# Side-chain changes in a minibinder against an RNA 2',3'-cyclic phosphodiesterase

The target was an RNA 2',3'-cyclic phosphodiesterase from the candidate division Zixibacteria, with this sequence: MRTFIAVDLPQEVKQKIDAVSSSLRKYGGRVSWVRAANLHLTLKFLGEIEEGLLPDLKRALEERLSQVSKFEFSLKDLGAFPNFHKPRVIWVGIDSGAKELTDLAIKVDEATHSLGFEKENRPFSAHLTIARVKDPRTTSNLMPEVQNTLFDSEPIQAEDVIIMKSQLTPHGAIYTPLAEIKLQ

The starting binder was a 64-residue helical miniprotein: MRREEVKRILMDEYGFNEEEADVSAEMLLKLVQLGKGVDPVKVAYIKSLLPPEEFEKLLRRVRQ

This is the structural model for those sequences.
């Protein structure tokens, strides 16, 4: 089963992001907007794993994360990758708590490495994808509005880490929680 | 081209996240090998992320 490890977002935060996405849709462009239910912060993607590994994965995460304190983070503003001129991705940035999210991702990486998963060779980048641009040439009306959009969230409590199953469909992924690891 | 190189291209040049790059690299490489083990659901997924002309350019690039 395809599996990843993430911090989920409160429903209220997902709804605020969805409202921003909905207001931006009117400016057009060939853009695929992420559904509110699919919004999350991925800490590590594991790929295809055997279902029988799940108890060991949960235990390894519990061991490494049981002494990690709960922390707050916040979302701020919109960005584009690689730039606003020829965008491929539209994202929401992290304002406060980015260091704590990075440290959490490192501990997750250490826990999975103890089970034989490869260490991450890319720096963790804490930001939230909200849209994928299918054709940048169609976004000349949209991207100025993205660049001028202000967004702030209330502080978000990171209280747990979720082991998520990803089921791929022609229209995107369906996510199912498999396990929850509480922070302290 | 190696799987890791294809994933790197997808992430660095196309802005794919790790999950998207993992699926797309697997299927691009299988398509290069004359469609061995091609999953039509995963192929449709990649095509939903890219315009057709970009998909064809990427496929030609992977063949090298």
């Amino acid at each position: 089963m395809r599996t990843f490890i993430a911090v989920d977002l409160p429903q209220e935060v997902k709804q605020k992001i969805d409202a921003v996405s909905s207001s931006l849709r009117k400016y057009g462009g060939r853009v695929s907007w992420v559904r509110a239910a699919n919004l999350h912060l991925t800490l590590k993607f594991l790929g295809e794993i055997e279902e029988g590994l799940l108890p060991d994965l949960k235990r390894a995460l519990e061991e490494r994360l049981s002494q990690v304190s709960k922390f707050e983070f916040s979302l701020k503003d919109l960005g584009a990758f690689p730039n606003f001129h020829k965008p491929r991705v539209i994202w929401v940035g992290i304002d406060s708590g980015a260091k704590e999210l990075t440290d959490l991702a490192i501990k997750v990486d250490e826990a999975t490495h103890s089970l034989g998963f490869e260490k991450e060779n890319r720096p963790f980048s804490a930001h939230l994808t909200i849209a994928r641009v299918k054709d940048p040439r169609t976004t000349s009306n949209l991207m100025p509005e993205v660049q001028n959009t202000l967004f702030d969230s209330e502080p978000i409590q990171a209280e747990d880490v979720i082991i998520m199953k990803s089921q791929l469909t022609p229209h995107g992924a369906i996510y199912t929680p498999l396990a929850e690891i509480k922070l302290q | 081209m190696r799987r890791e190189e294809v994933k790197r291209i997808l992430m660095d040049e196309y802005g794919f996240n790790e999950e998207e790059a993992d699926v797309s690299a697997e299927m691009l490489l299988k398509l290069v090998q004359l469609g061995k083990g091609v999953d039509p659901v995963k192929v449709a997924y990649i095509k939903s992320l890219l315009p057709p002309e970009e998909f064809e350019k990427l496929l030609r690039r992977v063949r090298q």

The target site combined strands and loops. It presented basic residues, including Arg2, Arg88, Arg122, Arg132, Lys134 and Arg137, alongside the nonpolar Phe45, Phe81, Pro82 and Leu168. All structures and outcomes here were computed, with binding changes reflecting how a structure predictor rated each interface. Each candidate was built on the current lead, initially the starting binder, and compared with it.

## M11S + V23Q + L49F

The binder's Met11, Val23 and Leu49 rested against the target's Arg122, Leu168 and Arg132, respectively. With all three replaced, the modelled interface deteriorated. No reliable binding arrangement emerged. Two nonpolar contacts may have suffered from polar replacements, but no single change could be blamed.

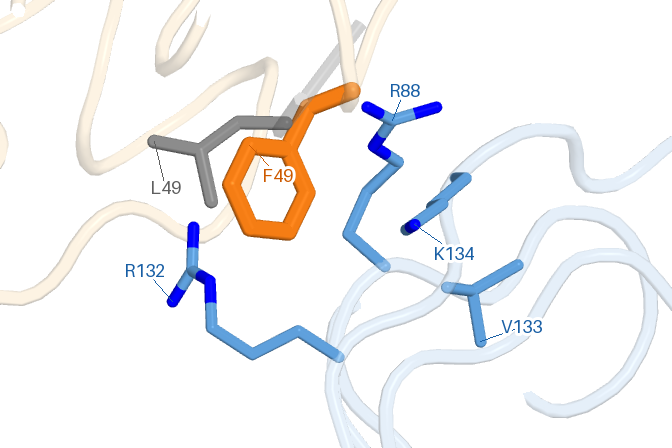
L49F near target Arg88, Arg132 and Lys134, with the old side chain in gray, the new one in orange and target residues in blue. Each close-up shows one of several predicted models, with close polar atoms joined by dashes; the discussion ignores those that don't recur across predictions.

## E53Q

Glu53, in the binder's fourth helix, formed a salt bridge with target Arg137 but also lay near the like-charged Asp135. Glutamine gave a poorer predicted binder, whose placement was uncertain. The salt bridge was probably worth more than relief from the repulsion.

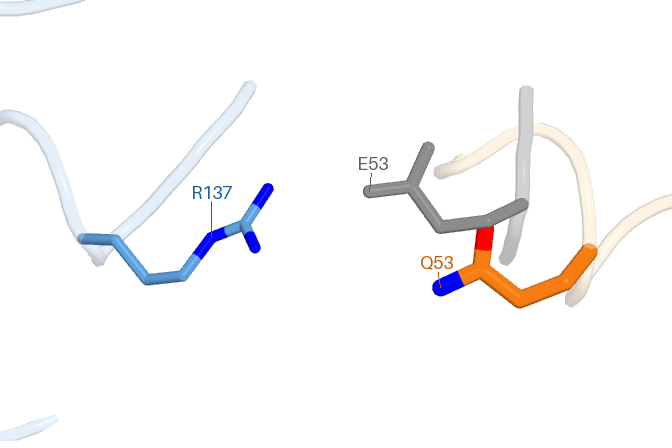
E53Q beside target Arg137.

## V23D

Val23, in the binder's second helix, lay against target Leu168. Aspartate was predicted to destabilize the complex and left no dependable model of it. A carboxylate is costly to strip of water, and a leucine neighbour would offer little in return.

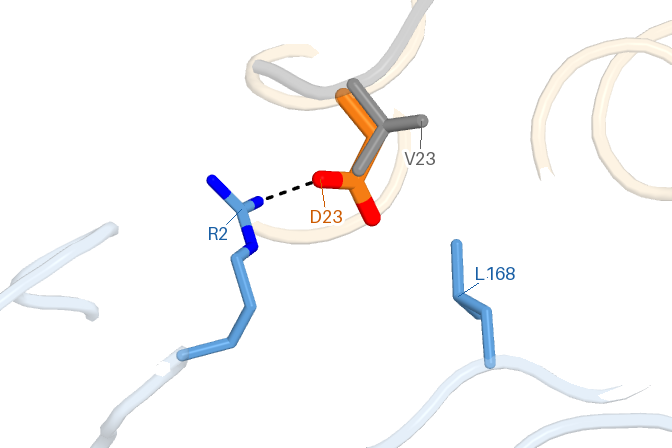
V23D with target Arg2 and Leu168.

## D22N

The neighbouring binder residue, Asp22, paired with target Arg2 and touched Phe45. The asparagine candidate scored below the current lead and could not be positioned with confidence. Since the two side chains are similar in size, the lost charge was the likely cause.

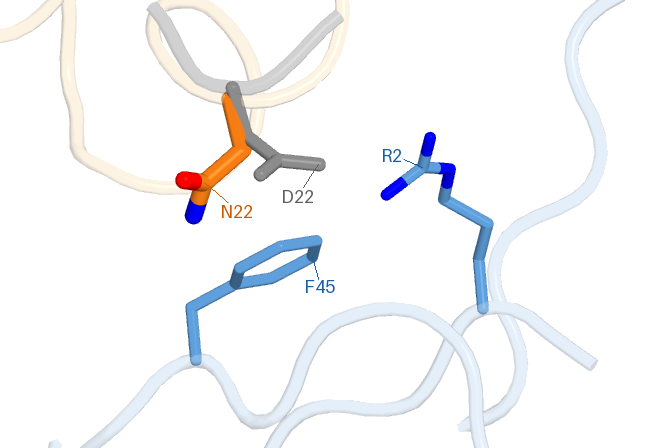
D22N with target Arg2 and Phe45.

## M11W

Met11, in the binder's first helix, leaned on target Arg122. Tryptophan left predicted binding essentially unchanged and was not kept. It preserved that contact, while binder Lys42 came near the like-charged target Arg2. Extra bulk apparently offered no net benefit.

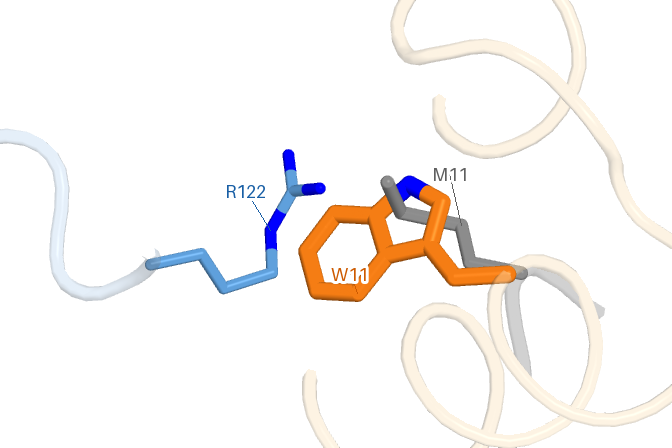
M11W against target Arg122.

## D12S + Y14G + S48N

Binder Asp12 formed a salt bridge with target Arg122, and Ser48 grazed Lys134. Binder Tyr14 contacted Arg88 and made a backbone hydrogen bond to Arg132. The combined changes gave a poorer predicted binder with no trustworthy placement. Losing either the charge or the ring could have contributed.

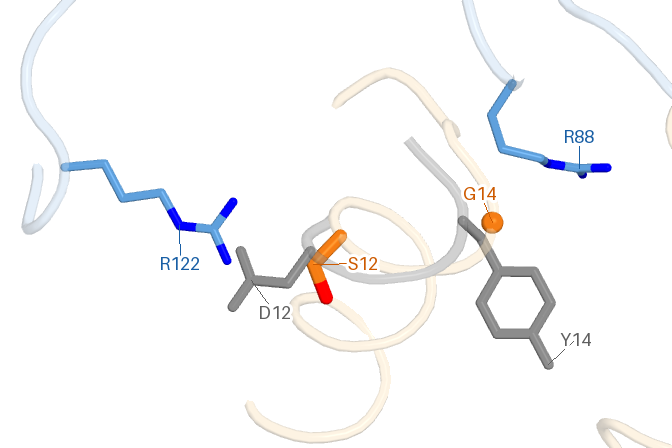
Y14G and D12S with target Arg88 and Arg122.

## E19Y

Glu19, in the binder's second helix, held target Arg2 through a salt bridge and a backbone hydrogen bond. It also touched Phe45 and hydrogen-bonded to Ser166 and Tyr175. With tyrosine, the modelled interface deteriorated and the binding arrangement became uncertain. A bulky neutral ring probably could not serve this cluster of polar partners.

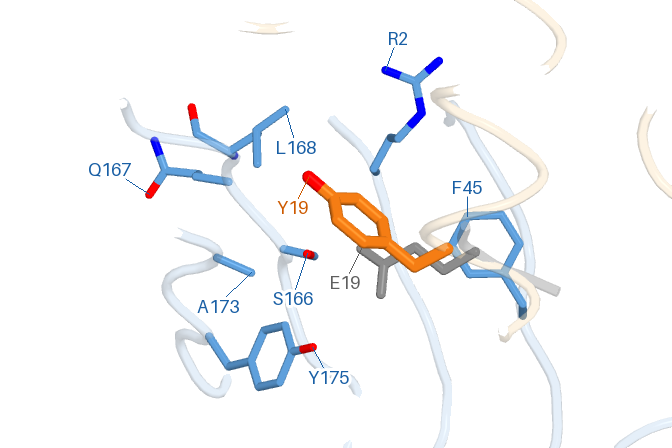
E19Y among target Arg2, Phe45, Ser166, Leu168 and Tyr175.

## G15Y

Gly15, in the loop after the binder's first helix, made only a backbone hydrogen bond to target Arg132. Tyrosine was predicted to stabilize the complex greatly, and this candidate became the current lead.

The backbone bond survived, and the new ring settled against target Phe81, Pro82 and Arg88. Aromatic rings suit phenylalanine, proline and arginine surfaces, so tyrosine probably exploited a patch that glycine had left uncovered. Elsewhere, binder Glu20 gained packing against Arg132, and Lys47 gained a backbone hydrogen bond to Lys134.

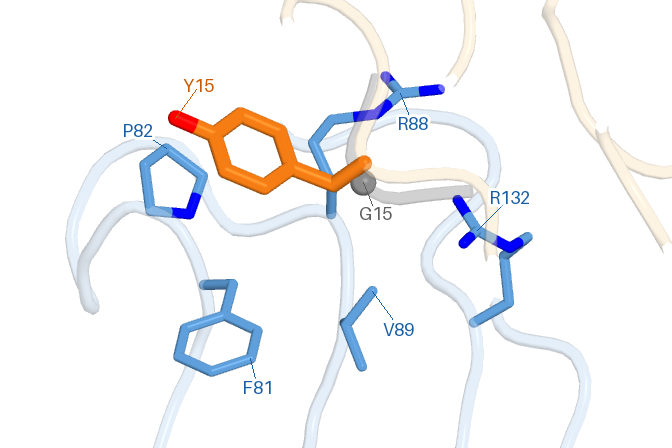
G15Y with target Phe81, Pro82, Arg88, Val89 and Arg132.

## Y15G + E19D + P51L

In the current lead, Tyr15 covered that patch, Glu19 touched target Phe45 and hydrogen-bonded to Ser166, and Pro51 rested on Lys134. This candidate scored below the lead.

Gly15 retained only its backbone bond. Binder Asp19 kept the Phe45 and Ser166 contacts and also engaged Arg2 and Leu168, while Leu51 met Asp135. Binder Tyr45 gained Thr169, but Met11 lost Arg122, and Val41 lost Thr169 and Pro170. Removing the ring was a plausible cause, although it was not isolated here.

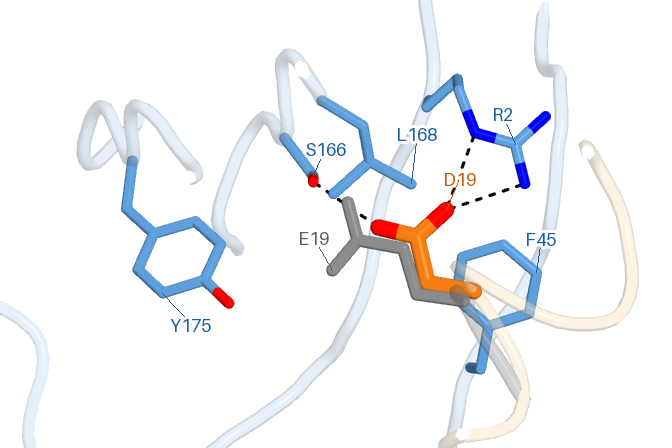
E19D among target Arg2, Phe45, Ser166, Leu168 and Tyr175.

## Y14D

Tyr14, at the end of the binder's first helix, made a backbone hydrogen bond to target Arg132. Aspartate gave a far poorer predicted binder, with no reliable placement. A backbone contact alone did not explain this sensitivity. The ring may have supported the adjoining loop, which would also fit the earlier loss with glycine among several changes.

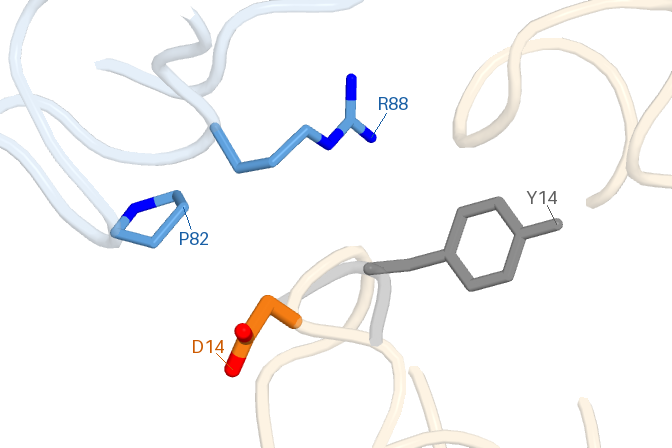
Y14D near target Pro82 and Arg88.

## R8K

Arg8, in the binder's first helix, only brushed target Arg122. Lysine scored about level with the current lead and was not adopted. Its positive charge sat near Arg122, apparently at little cost.

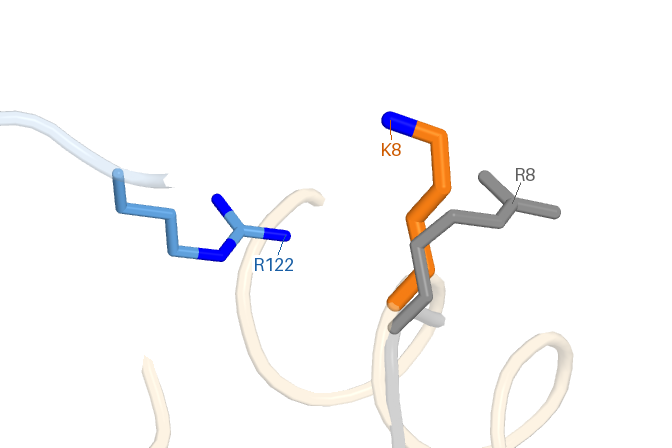
R8K near target Arg122.

## R8A

The same binder arginine, at the edge of target Arg122, was next shortened to alanine. The modelled interface held steady, so Arg8 stayed. Alanine also made only marginal contact, suggesting that neither length nor charge mattered much here.

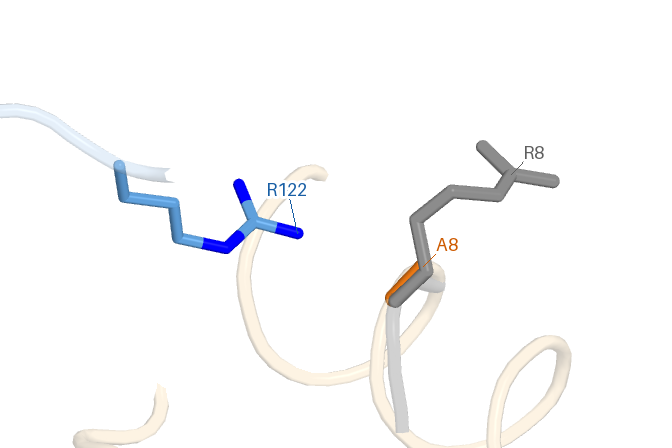
R8A near target Arg122.

## P51L

Pro51, in the loop before the binder's fourth helix, lay against target Lys134. With leucine alone, the modelled interface improved, and the change joined G15Y in the current lead.

Leu51 instead contacted target Asp135, and binder Glu53 no longer sat close to that like charge. Replacing the rigid proline may have let the loop adjust and ease the repulsion. The earlier loss with Y15G + E19D + P51L therefore probably came from the other changes.

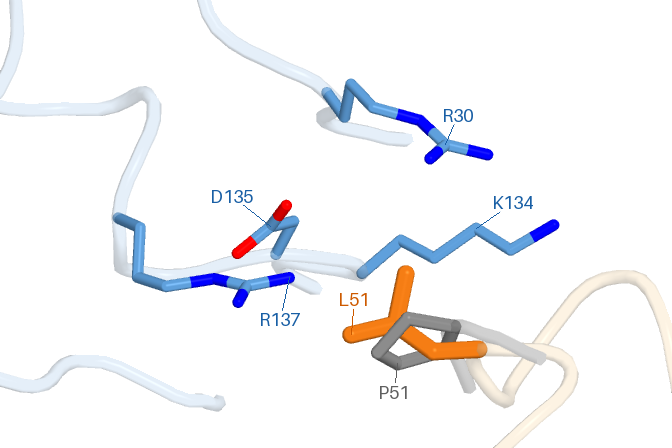
P51L with target Arg30, Lys134, Asp135 and Arg137.

## Y15G + D22E + L49F

Binder Tyr15 lay on target Phe81, Pro82 and Arg88, Asp22 on Phe45, and Leu49 on Arg132. Together, these changes were predicted to destabilize the complex severely.

Binder Glu22 kept Phe45 and formed a salt bridge with Arg2, while Phe49 kept Arg132 and added a backbone hydrogen bond to Arg88. However, Gly15 left the patch bare, Glu19 lost its bond to Tyr175, Val41 lost Leu168, and Lys47 lost its bond to Lys134. The missing ring was again a likely contributor.

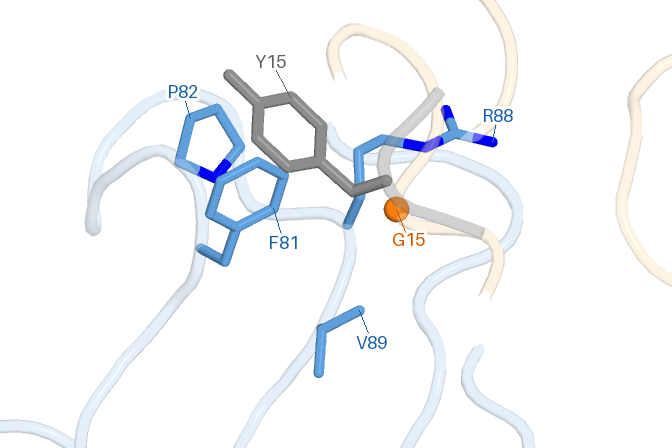
Y15G with target Phe81, Pro82, Arg88 and Val89.

## L49M

Leu49, in the binder's third helix, rested on target Arg132. Methionine was neither a better nor a poorer predicted binder, and leucine was retained. Met49 kept the contact and added a backbone hydrogen bond to Arg88. Either nonpolar chain seemed adequate against the arginine.

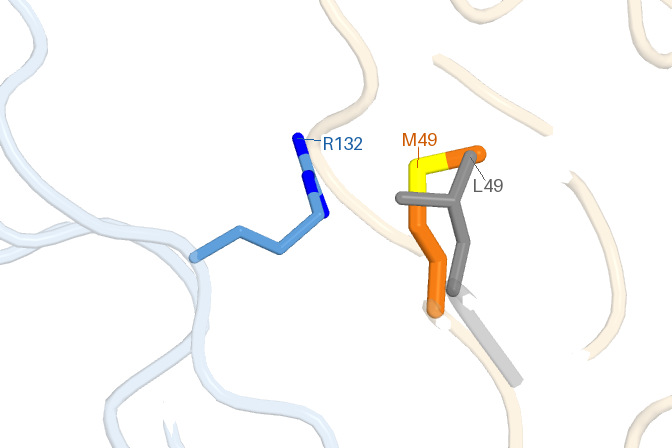
L49M against target Arg132.

## E18P + E20Q + S48T

Binder Glu18 touched target Phe45 and lay near the like-charged Glu120. Binder Glu20 formed a salt bridge with Arg132, and Ser48 skimmed Lys134. The candidate scored above the current lead and replaced it.

Pro18 kept the Phe45 contact without the repulsion. Gln20 gave up the salt bridge and only grazed Arg132, while Thr48 lightly touched Ser32 and Lys134. Binder Glu19 and Leu49 gained backbone hydrogen bonds to Arg2 and Arg132, respectively, whereas Val23 lost Arg2 and Val41 lost Leu168. Relief of repulsion and proline's fit near the start of a helix may have helped, but the credit could not be divided.

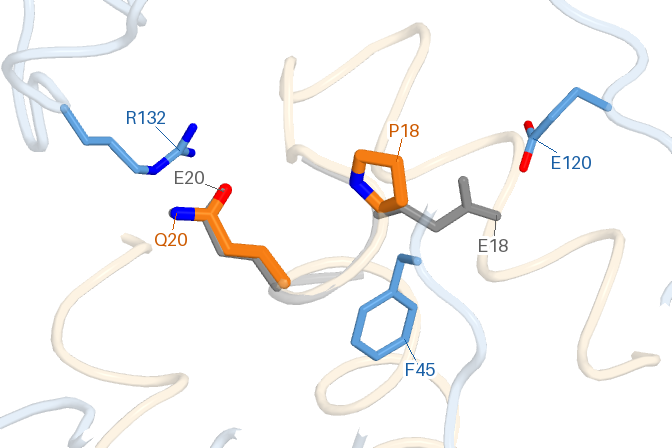
E18P and E20Q with target Phe45, Glu120 and Arg132.

## V23I

Binder Val23 still lay against target Leu168. Isoleucine made no appreciable difference to predicted binding and was not kept. It reached both Leu168 and Arg2, binder Glu26 gained a salt bridge with Arg2, and Val41 regained Leu168. Glu19 exchanged its backbone bond to Arg2 for packing. Given the earlier aspartate result, nonpolar character seemed to matter more than exact size.

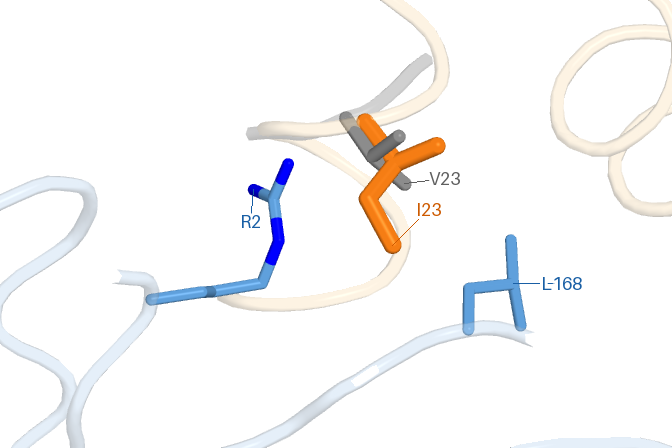
V23I with target Arg2 and Leu168.

## The final design

The best design carried G15Y + E18P + E20Q + S48T + P51L. It was a far better predicted binder than the start, with a confidently modelled interface, and had this sequence: MRREEVKRILMDEYYFNPEQADVSAEMLLKLVQLGKGVDPVKVAYIKTLLLPEEFEKLLRRVRQ

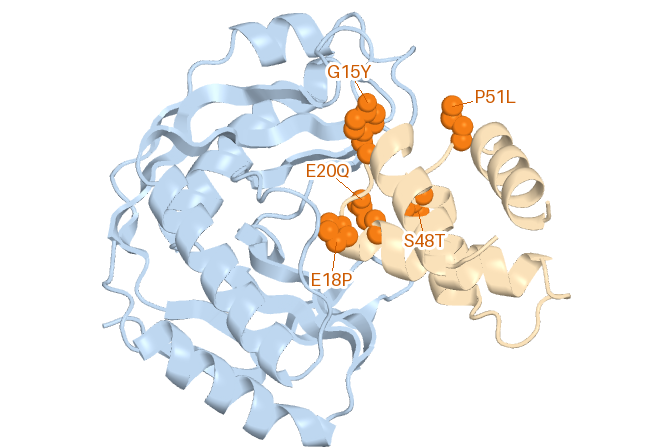
The final complex, with the target in pale blue, the binder in pale orange and side chains that differ from the start as orange spheres.

## What this target wants from a binder

The predictions favored tyrosine at binder position 15, covering target Phe81, Pro82 and Arg88, with Tyr14 retained beside it. Both anchored Arg132 through backbone hydrogen bonds.

They also favored acidic side chains at binder position 22, facing Arg2, and position 53, facing Arg137, with Glu19 kept among Arg2, Ser166 and Tyr175. Binder Asp12 and Glu54 supplied further salt bridges to Arg122 and Arg88, though neither was tested alone. Leucine was preferred to proline at 51, and Pro18, Gln20 and Thr48 were supported only as a group.

Nonpolar residues suited binder position 23 against Leu168, position 49 against Arg132 and position 11 against Arg122, each with some latitude, while position 8 seemed indifferent. The predictions argued against aspartate at 14 or 23, glycine at 15, tyrosine at 19, and neutral amides at 22 or 53.